Substitutions in a nanobody modelled against a Roseburia DEAD/DEAH box helicase family protein

Target sequence, possibly a single domain: MTRAGTGKTYASAFAMRELGFRRVLFLVHRGQLARQTRKSYEKVFANTVSMGLVGAGYHEYEADYVFATVQTLNRDEHLLQYAKDAFDCIVLDDERVIIRTKLEKPSKIKGLALI

Starting nanobody sequence: EVQLVESGGGLVQAGGSLRLSCAASGFSVSTAGMYWYRQAPGKEREWVAAIGSGGLLLYADSVKGRFTISRDNSKNTVYLQMNSLKPEDTAVYYCNVMRYDSDGRHHDYWGQGTQVTVSS

The two are predicted to dock like this:
């Protein structure tokens, strides 16, 4: 059994680096995965963009790459911190990307498979 | 100065093919993620395909298997090969790149677009 997020997270980080988006929102279903994903991305990007967490006591809204749970961003107190066009790309569970869409509650979002 | 110029659009019958070109200047296409978008009359602009700086390829579900994005670094040009065209593919097609200025603010650069019309 592969560990959650290990291979997929690095593959998604390399893909995001190739795509060159500046402001990216990462939505995962669990806070531990959000923290793990942030750590993996930090290794790949080597401080070329800022990384931040939102939710569970973190309020790093202005980071270039923001990691949060779906549950966190479904709450208005966090969602309304952002303009609807704040992000160039939204990544769902390291599997799907949504390019150039308006930010809305995560339960309404459809995405494309990240290859 | 960054500039993108699309070409290759035209009128084609359903089932036909076209190849669009996006000639870039002011940067190297090998160093940037490059994108194709399209906009049909009365609709919002939608993403079609992307090629990453390292060769990553992504496609919208509506074009997957029919369209191929590629680039030729020696000509600093990105292509969109469109096969099995459908009337639903009728739109103005735009090439796009995001670049960052010295202040860290990103800028989108767009070409003027090239019209693709697919008749039934």
């Amino acid at each position: 059994m592969t560990r959650a997020g290990t291979g997929k997270t690095y593959a998604s980080a390399f893909a995001m680096r190739e795509l060159g988006f500046r402001r990216v929102l990462f939505l995962v279903h669990r806070g531990q995965l959000a923290r793990q994903t942030r750590k993996s991305y930090e290794k790949v990007f080597a401080n070329t963009v800022s990384m931040g967490l939102v939710g569970a006591g973190y309020h790093e809204y202005e980071a270039d790459y923001v990691f949060a749970t779906v549950q966190t961003l479904n709450r208005d107190e966090h969602l309304l911190q952002y303009a609807k066009d704040a992000f160039d790309c939204i990544v769902l569970d390291d599997e799907r990307v949504i390019i150039r869409t308006k930010l809305e509650k995560p339960s309404k979002i459809k995405g494309l498979a990240l290859i | 100065e960054v500039q993108l110029v699309e070409s290759g659009g035209g009128l084609v019958q359903a089932g036909g093919s076209l190849r669009l070109s996006c000639a870039a200047s002011g940067f190297s296409v090998s160093t940037a993620g490059m994108y194709w978008y399209r906009q049909a009359p009365g609709k919002e602009r939608e993403w079609v395909a992307a090629i990453g700086s390292g060769g990553l390829l992504l496609y919208a579900d509506s074009v997957k298997g029919r369209f191929t994005i590629s680039r030729d670094n020696s000509k600093n040009t990105v292509y969109l090969q469109m096969n099995s065209l459908k009337p639903e593919d009728t739109a103005v097609y735009y090439c796009n790149v995001m670049r960052y200025d010295s202040d860290g603010r990103h800028h989108d650069y767009w070409g003027q677009g090239t019209q693709v019309t697919v008749s039934s």

The site centred on target residues A15 to R22, where a helix runs into a loop. In the starting design, the binder's CDR2 hydrogen-bonded to target E18 and covered L19, while CDR1 and CDR3 met L19 to R22. The binder's framework lay against target I99, R100 and L112, and binder D108 formed a salt bridge with R100. Numbering is sequential along each chain rather than by an antibody scheme. All structures and binding effects described here were computed, not measured.

When M98L and R99W were applied together in CDR3, predicted binding went up. M98 had rested against target F21 and D88, whereas L98 met G20 and F21. R99 had made no steady contact, W99 only grazed G20, and binder Y100 lost its hydrogen bond to the G20 backbone. Leucine may have fitted the loop more snugly, but neither substitution could be credited alone. Both were carried forward.

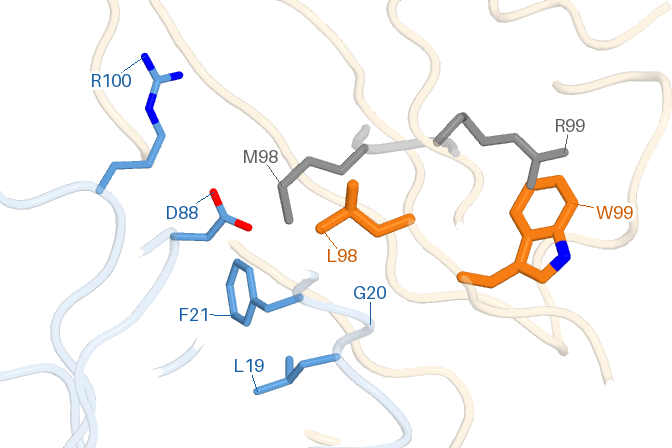
M98L and R99W near target G20, F21 and D88, with old side chains gray, new ones orange and target residues blue. These views use one predicted model apiece and draw its polar contacts as dashes; a bond that most other predictions lack is treated as absent in the text.

L98M with Y100L was expected to weaken binding greatly relative to that design. These CDR3 positions had covered target G20, F21, R22 and V49, and the mutant could not be placed reliably. Methionine had been accommodated in the starting design, which cast some suspicion on Y100L or on the combination.

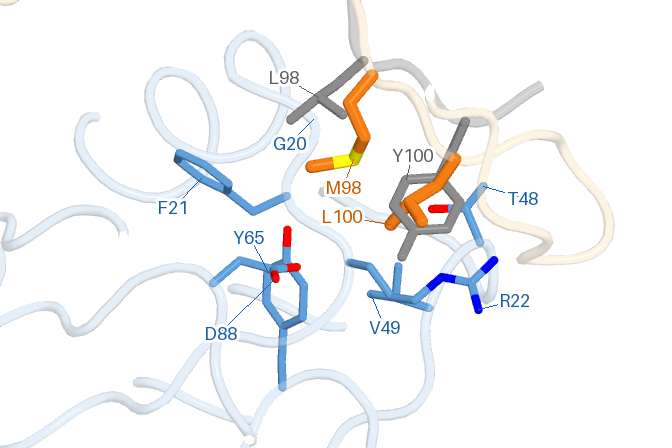
L98M and Y100L, overlaid on the earlier pose, near target F21, R22 and V49.

Under G55D, in CDR2, predicted affinity fell sharply. The G55 backbone had hydrogen-bonded to target E18, and no dependable complex emerged with aspartate. A carboxylate beside the glutamate may have been repelled, or the turn may have needed glycine's flexibility.

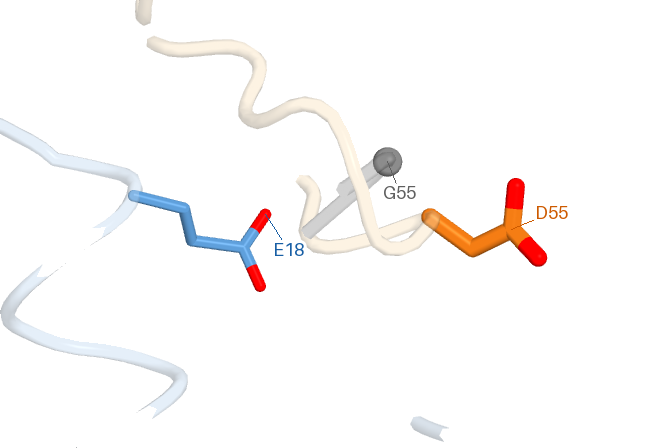
G55D, overlaid on the earlier pose, beside target E18.

When G52R was introduced into CDR2, modelled binding dropped steeply. G52 had lightly brushed target E18 and L19, and the mutant's position was uncertain. Although arginine could in principle pair with E18, there was probably no room for it here.

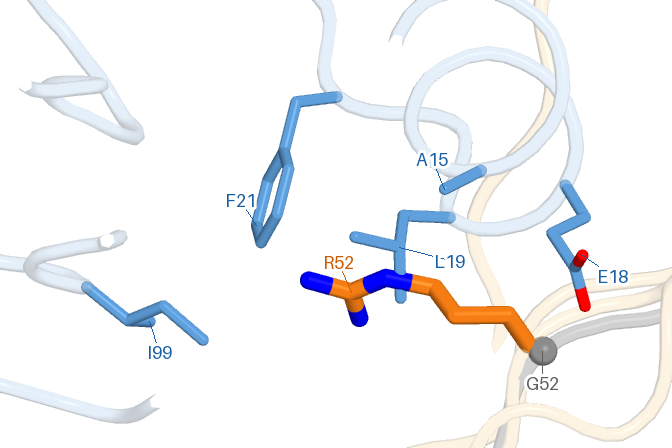
G52R, overlaid on the earlier pose, near target E18 and L19.

L58I with Y100D was expected to weaken binding. In CDR2, I58 kept the leucine's contact with target L19 and also reached I99. In CDR3, D100 scarcely met R22, where tyrosine had lain against both R22 and V49. The lost packing, with no salt bridge to replace it, was a plausible cause, though neither substitution was tested alone.

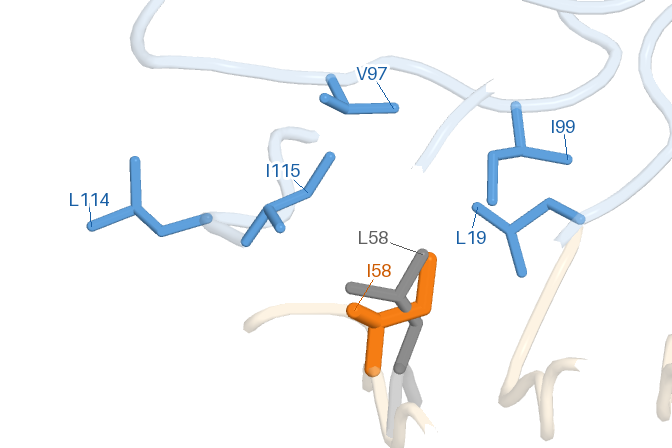
L58I near target L19 and I99.

Under L98H, the computed affinity moved downward. Histidine stayed against target F21 but lost the leucine's contact with G20. A flat, polar ring probably suited this nonpolar spot less well than an aliphatic side chain.

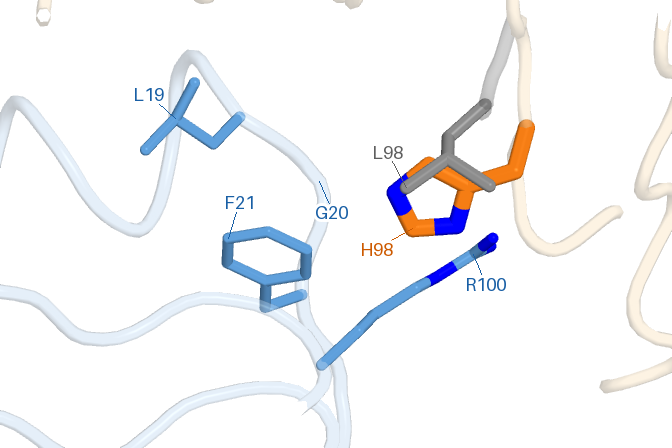
L98H near target G20 and F21, with the old binder overlaid on the new pose.

When L58P was applied, predicted binding went far down. L58 had rested on target L19, and the proline mutant found no trustworthy arrangement. Proline shortens the side chain and removes a backbone hydrogen-bond donor, so it may have distorted the strand leaving CDR2.

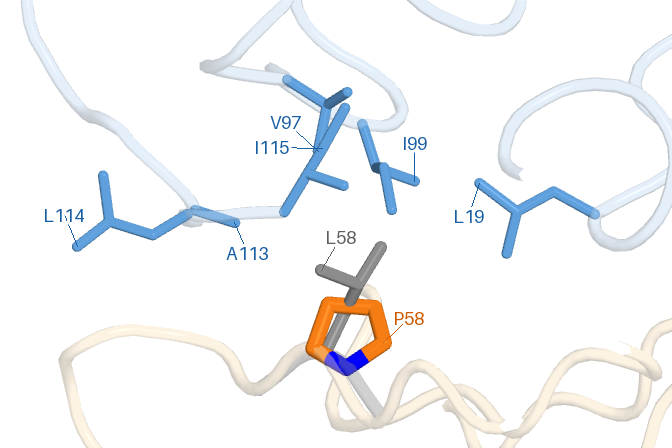
L58P, overlaid on the earlier pose, near target L19 and I99.

S53F with G54T was expected to weaken binding severely. Both original CDR2 residues had hydrogen-bonded to target E18 through their backbones, and the mutant's interface could not be defined. A bulky ring or a branched side chain might have disturbed this turn, but their effects could not be separated.

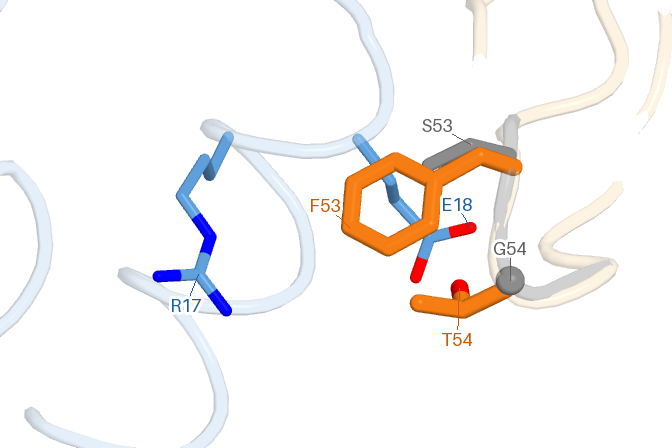
S53F and G54T, overlaid on the earlier pose, near target R17 and E18.

Under S53T with Y100T, predicted affinity stayed about level, and the pair was not kept. T53 preserved the backbone-to-backbone hydrogen bond with target E18. T100 gave up the tyrosine's contacts with R22 and V49 and only skimmed G20. Unless T53 compensated, the tyrosine was dispensable, so lost packing alone could not explain the earlier results with leucine and aspartate.

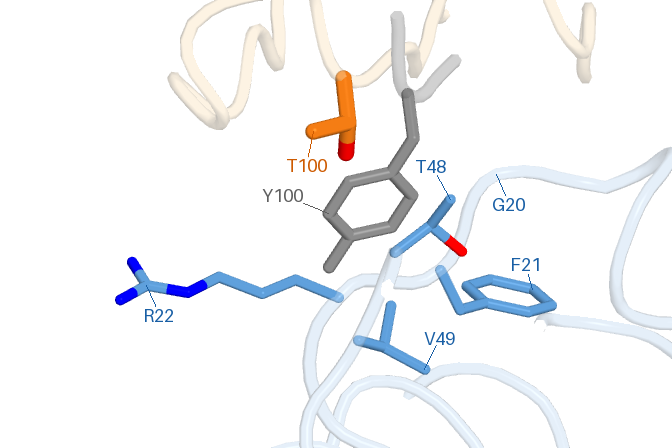
Y100T near target G20, R22 and V49.

When A50P and L56F were applied in CDR2, modelled binding fell heavily. A50 had just reached target L19, while L56 had lain against A15 and L19 and hydrogen-bonded to E18 through its backbone. No reliable binding mode remained. Either proline in the strand or a larger ring against the target helix could have been responsible.

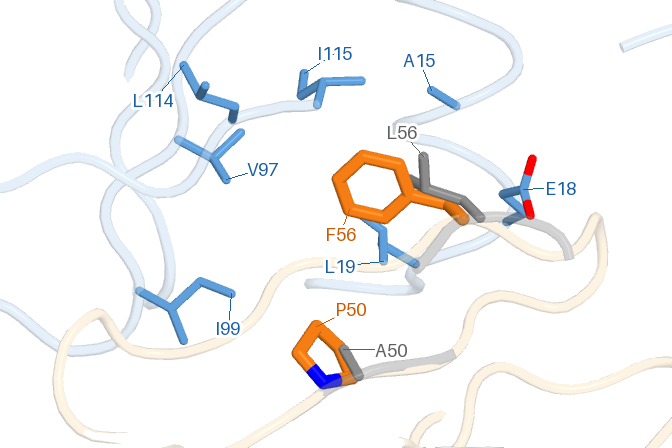
A50P and L56F, overlaid on the earlier pose, near target A15, E18 and L19.

G33F, in CDR1, was expected to reduce binding greatly. G33 had sat at the edge of contact with target E18 and L19, and the mutant could not be positioned with confidence. The ring probably needed space that the target occupied.

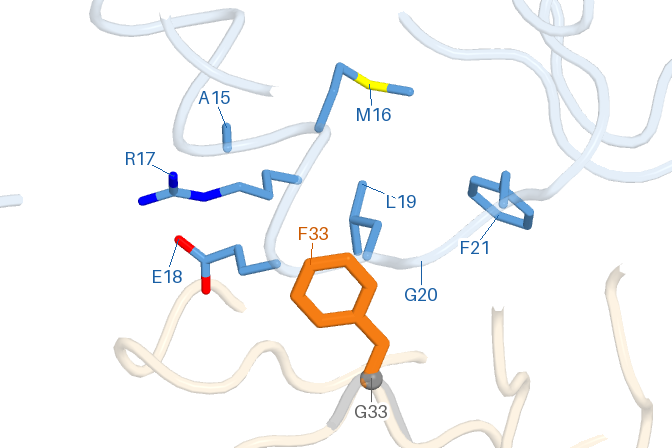
G33F, overlaid on the earlier pose, near target E18 and L19.

Under Y35L, also in CDR1, computed affinity hardly moved, and tyrosine was retained. Y35 had hydrogen-bonded to the backbone of target L19 and pressed against L19 and F21, whereas leucine made only a faint contact with I99. Binder L98 gained a contact with target D88, but the contacts did not clearly explain why the loss cost so little.

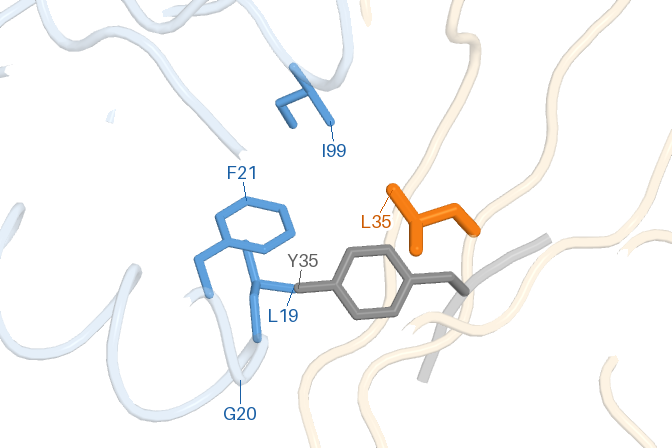
Y35L near target L19, F21 and I99.

When A32F was introduced into CDR1, predicted binding dropped sharply. A32 had made only marginal contact with target E18, and the mutant yielded no credible complex. So slight a contact did not explain the result, although the ring may have reshaped the binder's own loop.

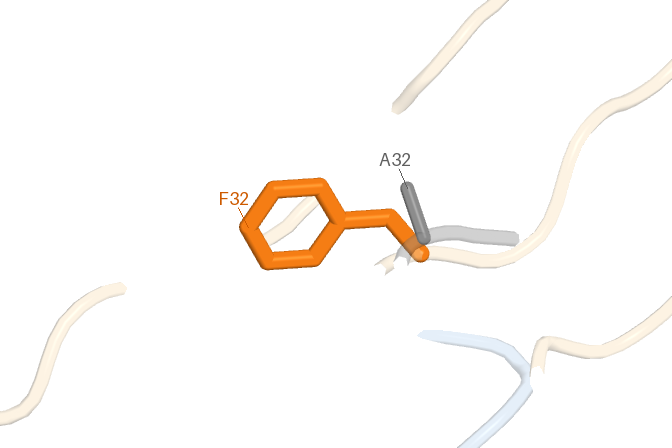
A32F, overlaid on the earlier pose, with no target residue close enough to be drawn.

Y100W was expected to improve binding. Tryptophan kept the tyrosine's contacts with target R22 and V49, added G20 and D64, and hydrogen-bonded to the F21 backbone. Binder H106 also gained contact with F21 and a hydrogen bond to the R22 backbone. The broad indole, with its NH donor, appeared to exploit a surface that the other residues tried here had not fully used. This mutant became the best design so far.

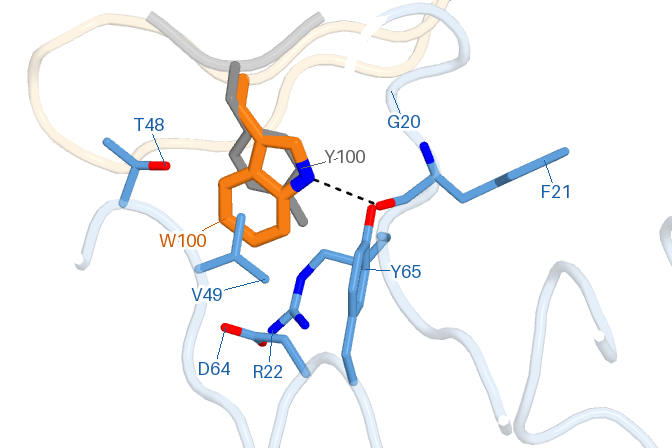
Y100W among target G20, F21, R22, V49 and D64.

Under G54D, made on the design carrying W100, predicted affinity moved far downward. The G54 backbone had hydrogen-bonded to target E18, and the mutant's placement was unreliable. As at binder position 55, repulsion from the glutamate was a reasonable inference.

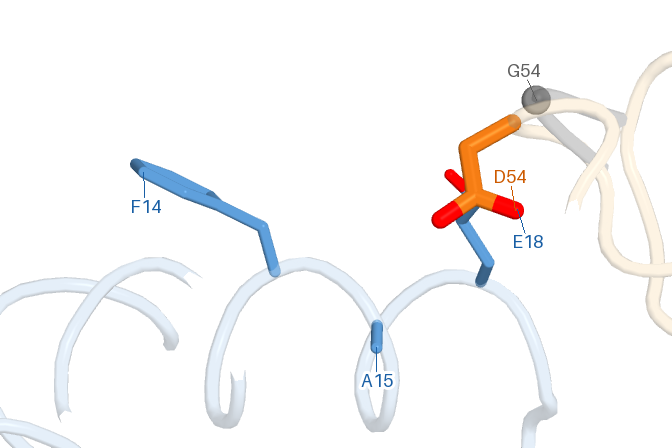
G54D, overlaid on the earlier pose, near target F14, A15 and E18.

When G54R was applied instead, predicted binding went up. R54 kept the backbone hydrogen bond to target E18, although it lay near the like-charged R17, and binder H106 lost its contact with F21. These contacts did not account for the gain. A positive charge near E18 would fit the contrast with aspartate, but no salt bridge was seen. Glycine was evidently not required here, and G54R was carried forward.

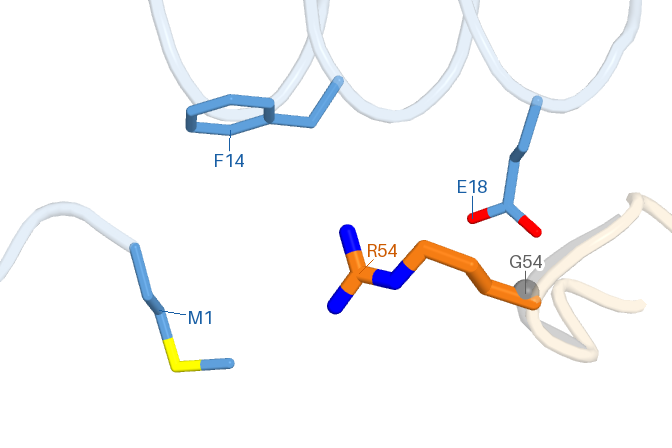
G54R near target M1, F14 and E18.

L56V with L58F was expected to weaken binding markedly against this new best design. L56 had covered target A15, E18 and L19, with L58 also on L19, and the mutant had no well-defined interface. Shortening one leucine while enlarging the other may have spoiled the fit around L19, though either substitution might have sufficed.

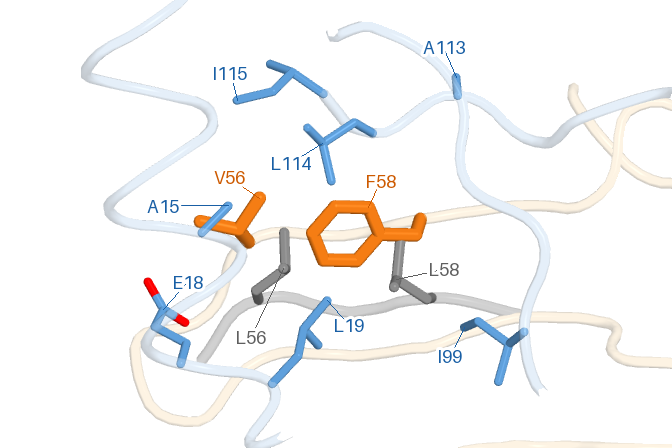
L56V and L58F near target A15, E18, L19 and I99.

Under G33R, modelled affinity fell steeply. The glycine's slight contacts with target E18 and L19 gave way to an uncertain arrangement. Since phenylalanine had fared similarly, size seemed a likelier cause than charge.

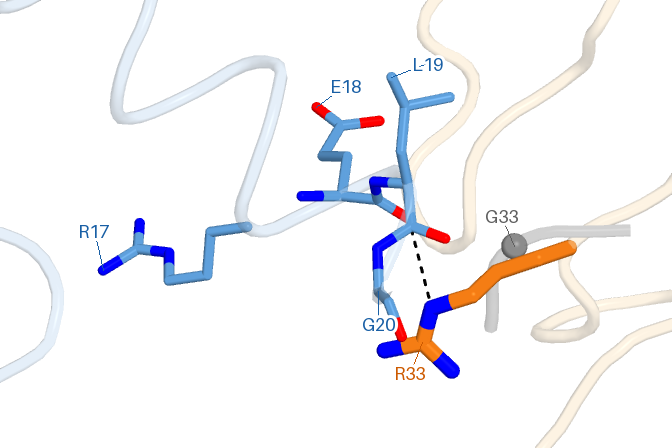
G33R, overlaid on the earlier pose, near target R17, E18 and L19.

The best design overall carried G54R, M98L, R99W and Y100W. It was predicted to bind far better than the starting nanobody, with a confidently modelled interface.

Final sequence: EVQLVESGGGLVQAGGSLRLSCAASGFSVSTAGMYWYRQAPGKEREWVAAIGSRGLLLYADSVKGRFTISRDNSKNTVYLQMNSLKPEDTAVYYCNVLWWDSDGRHHDYWGQGTQVTVSS

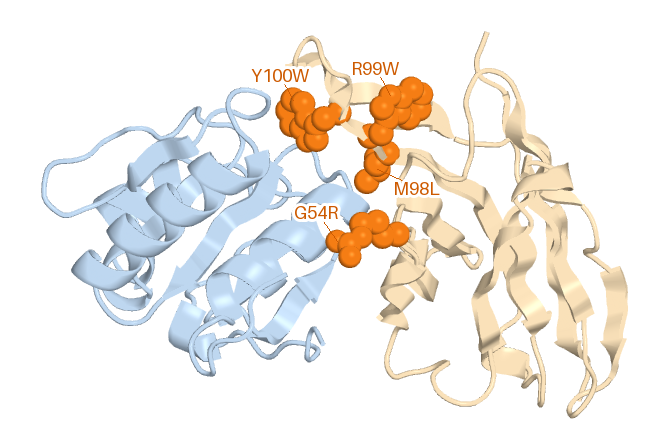
The final complex, with the target pale blue, the binder pale orange and side chains that differ from the start as orange spheres.

Overall, the predictions favored a binder that gripped target E18 through the backbone of positions 53 to 56 and covered L19 with leucines at 56 and 58. Serine or threonine appeared acceptable at binder position 53, and arginine was preferred at 54. Along target G20 to R22, they favored leucine over histidine at binder position 98 and tryptophan at 100, supported by hydrogen bonds from H106. W99 accompanied L98 without being tested separately, and position 35 accepted tyrosine or leucine. Binder Y37 and D108 met target R100, E44 paired with K102, and W47 covered I99 and L112, but none of these was varied.

The predictions disfavored aspartate at binder positions 54 and 55, proline at 58, and large side chains at 32, 33 and 52. Those last positions made little contact with the target, yet the modelled interface seemed to depend on their staying small.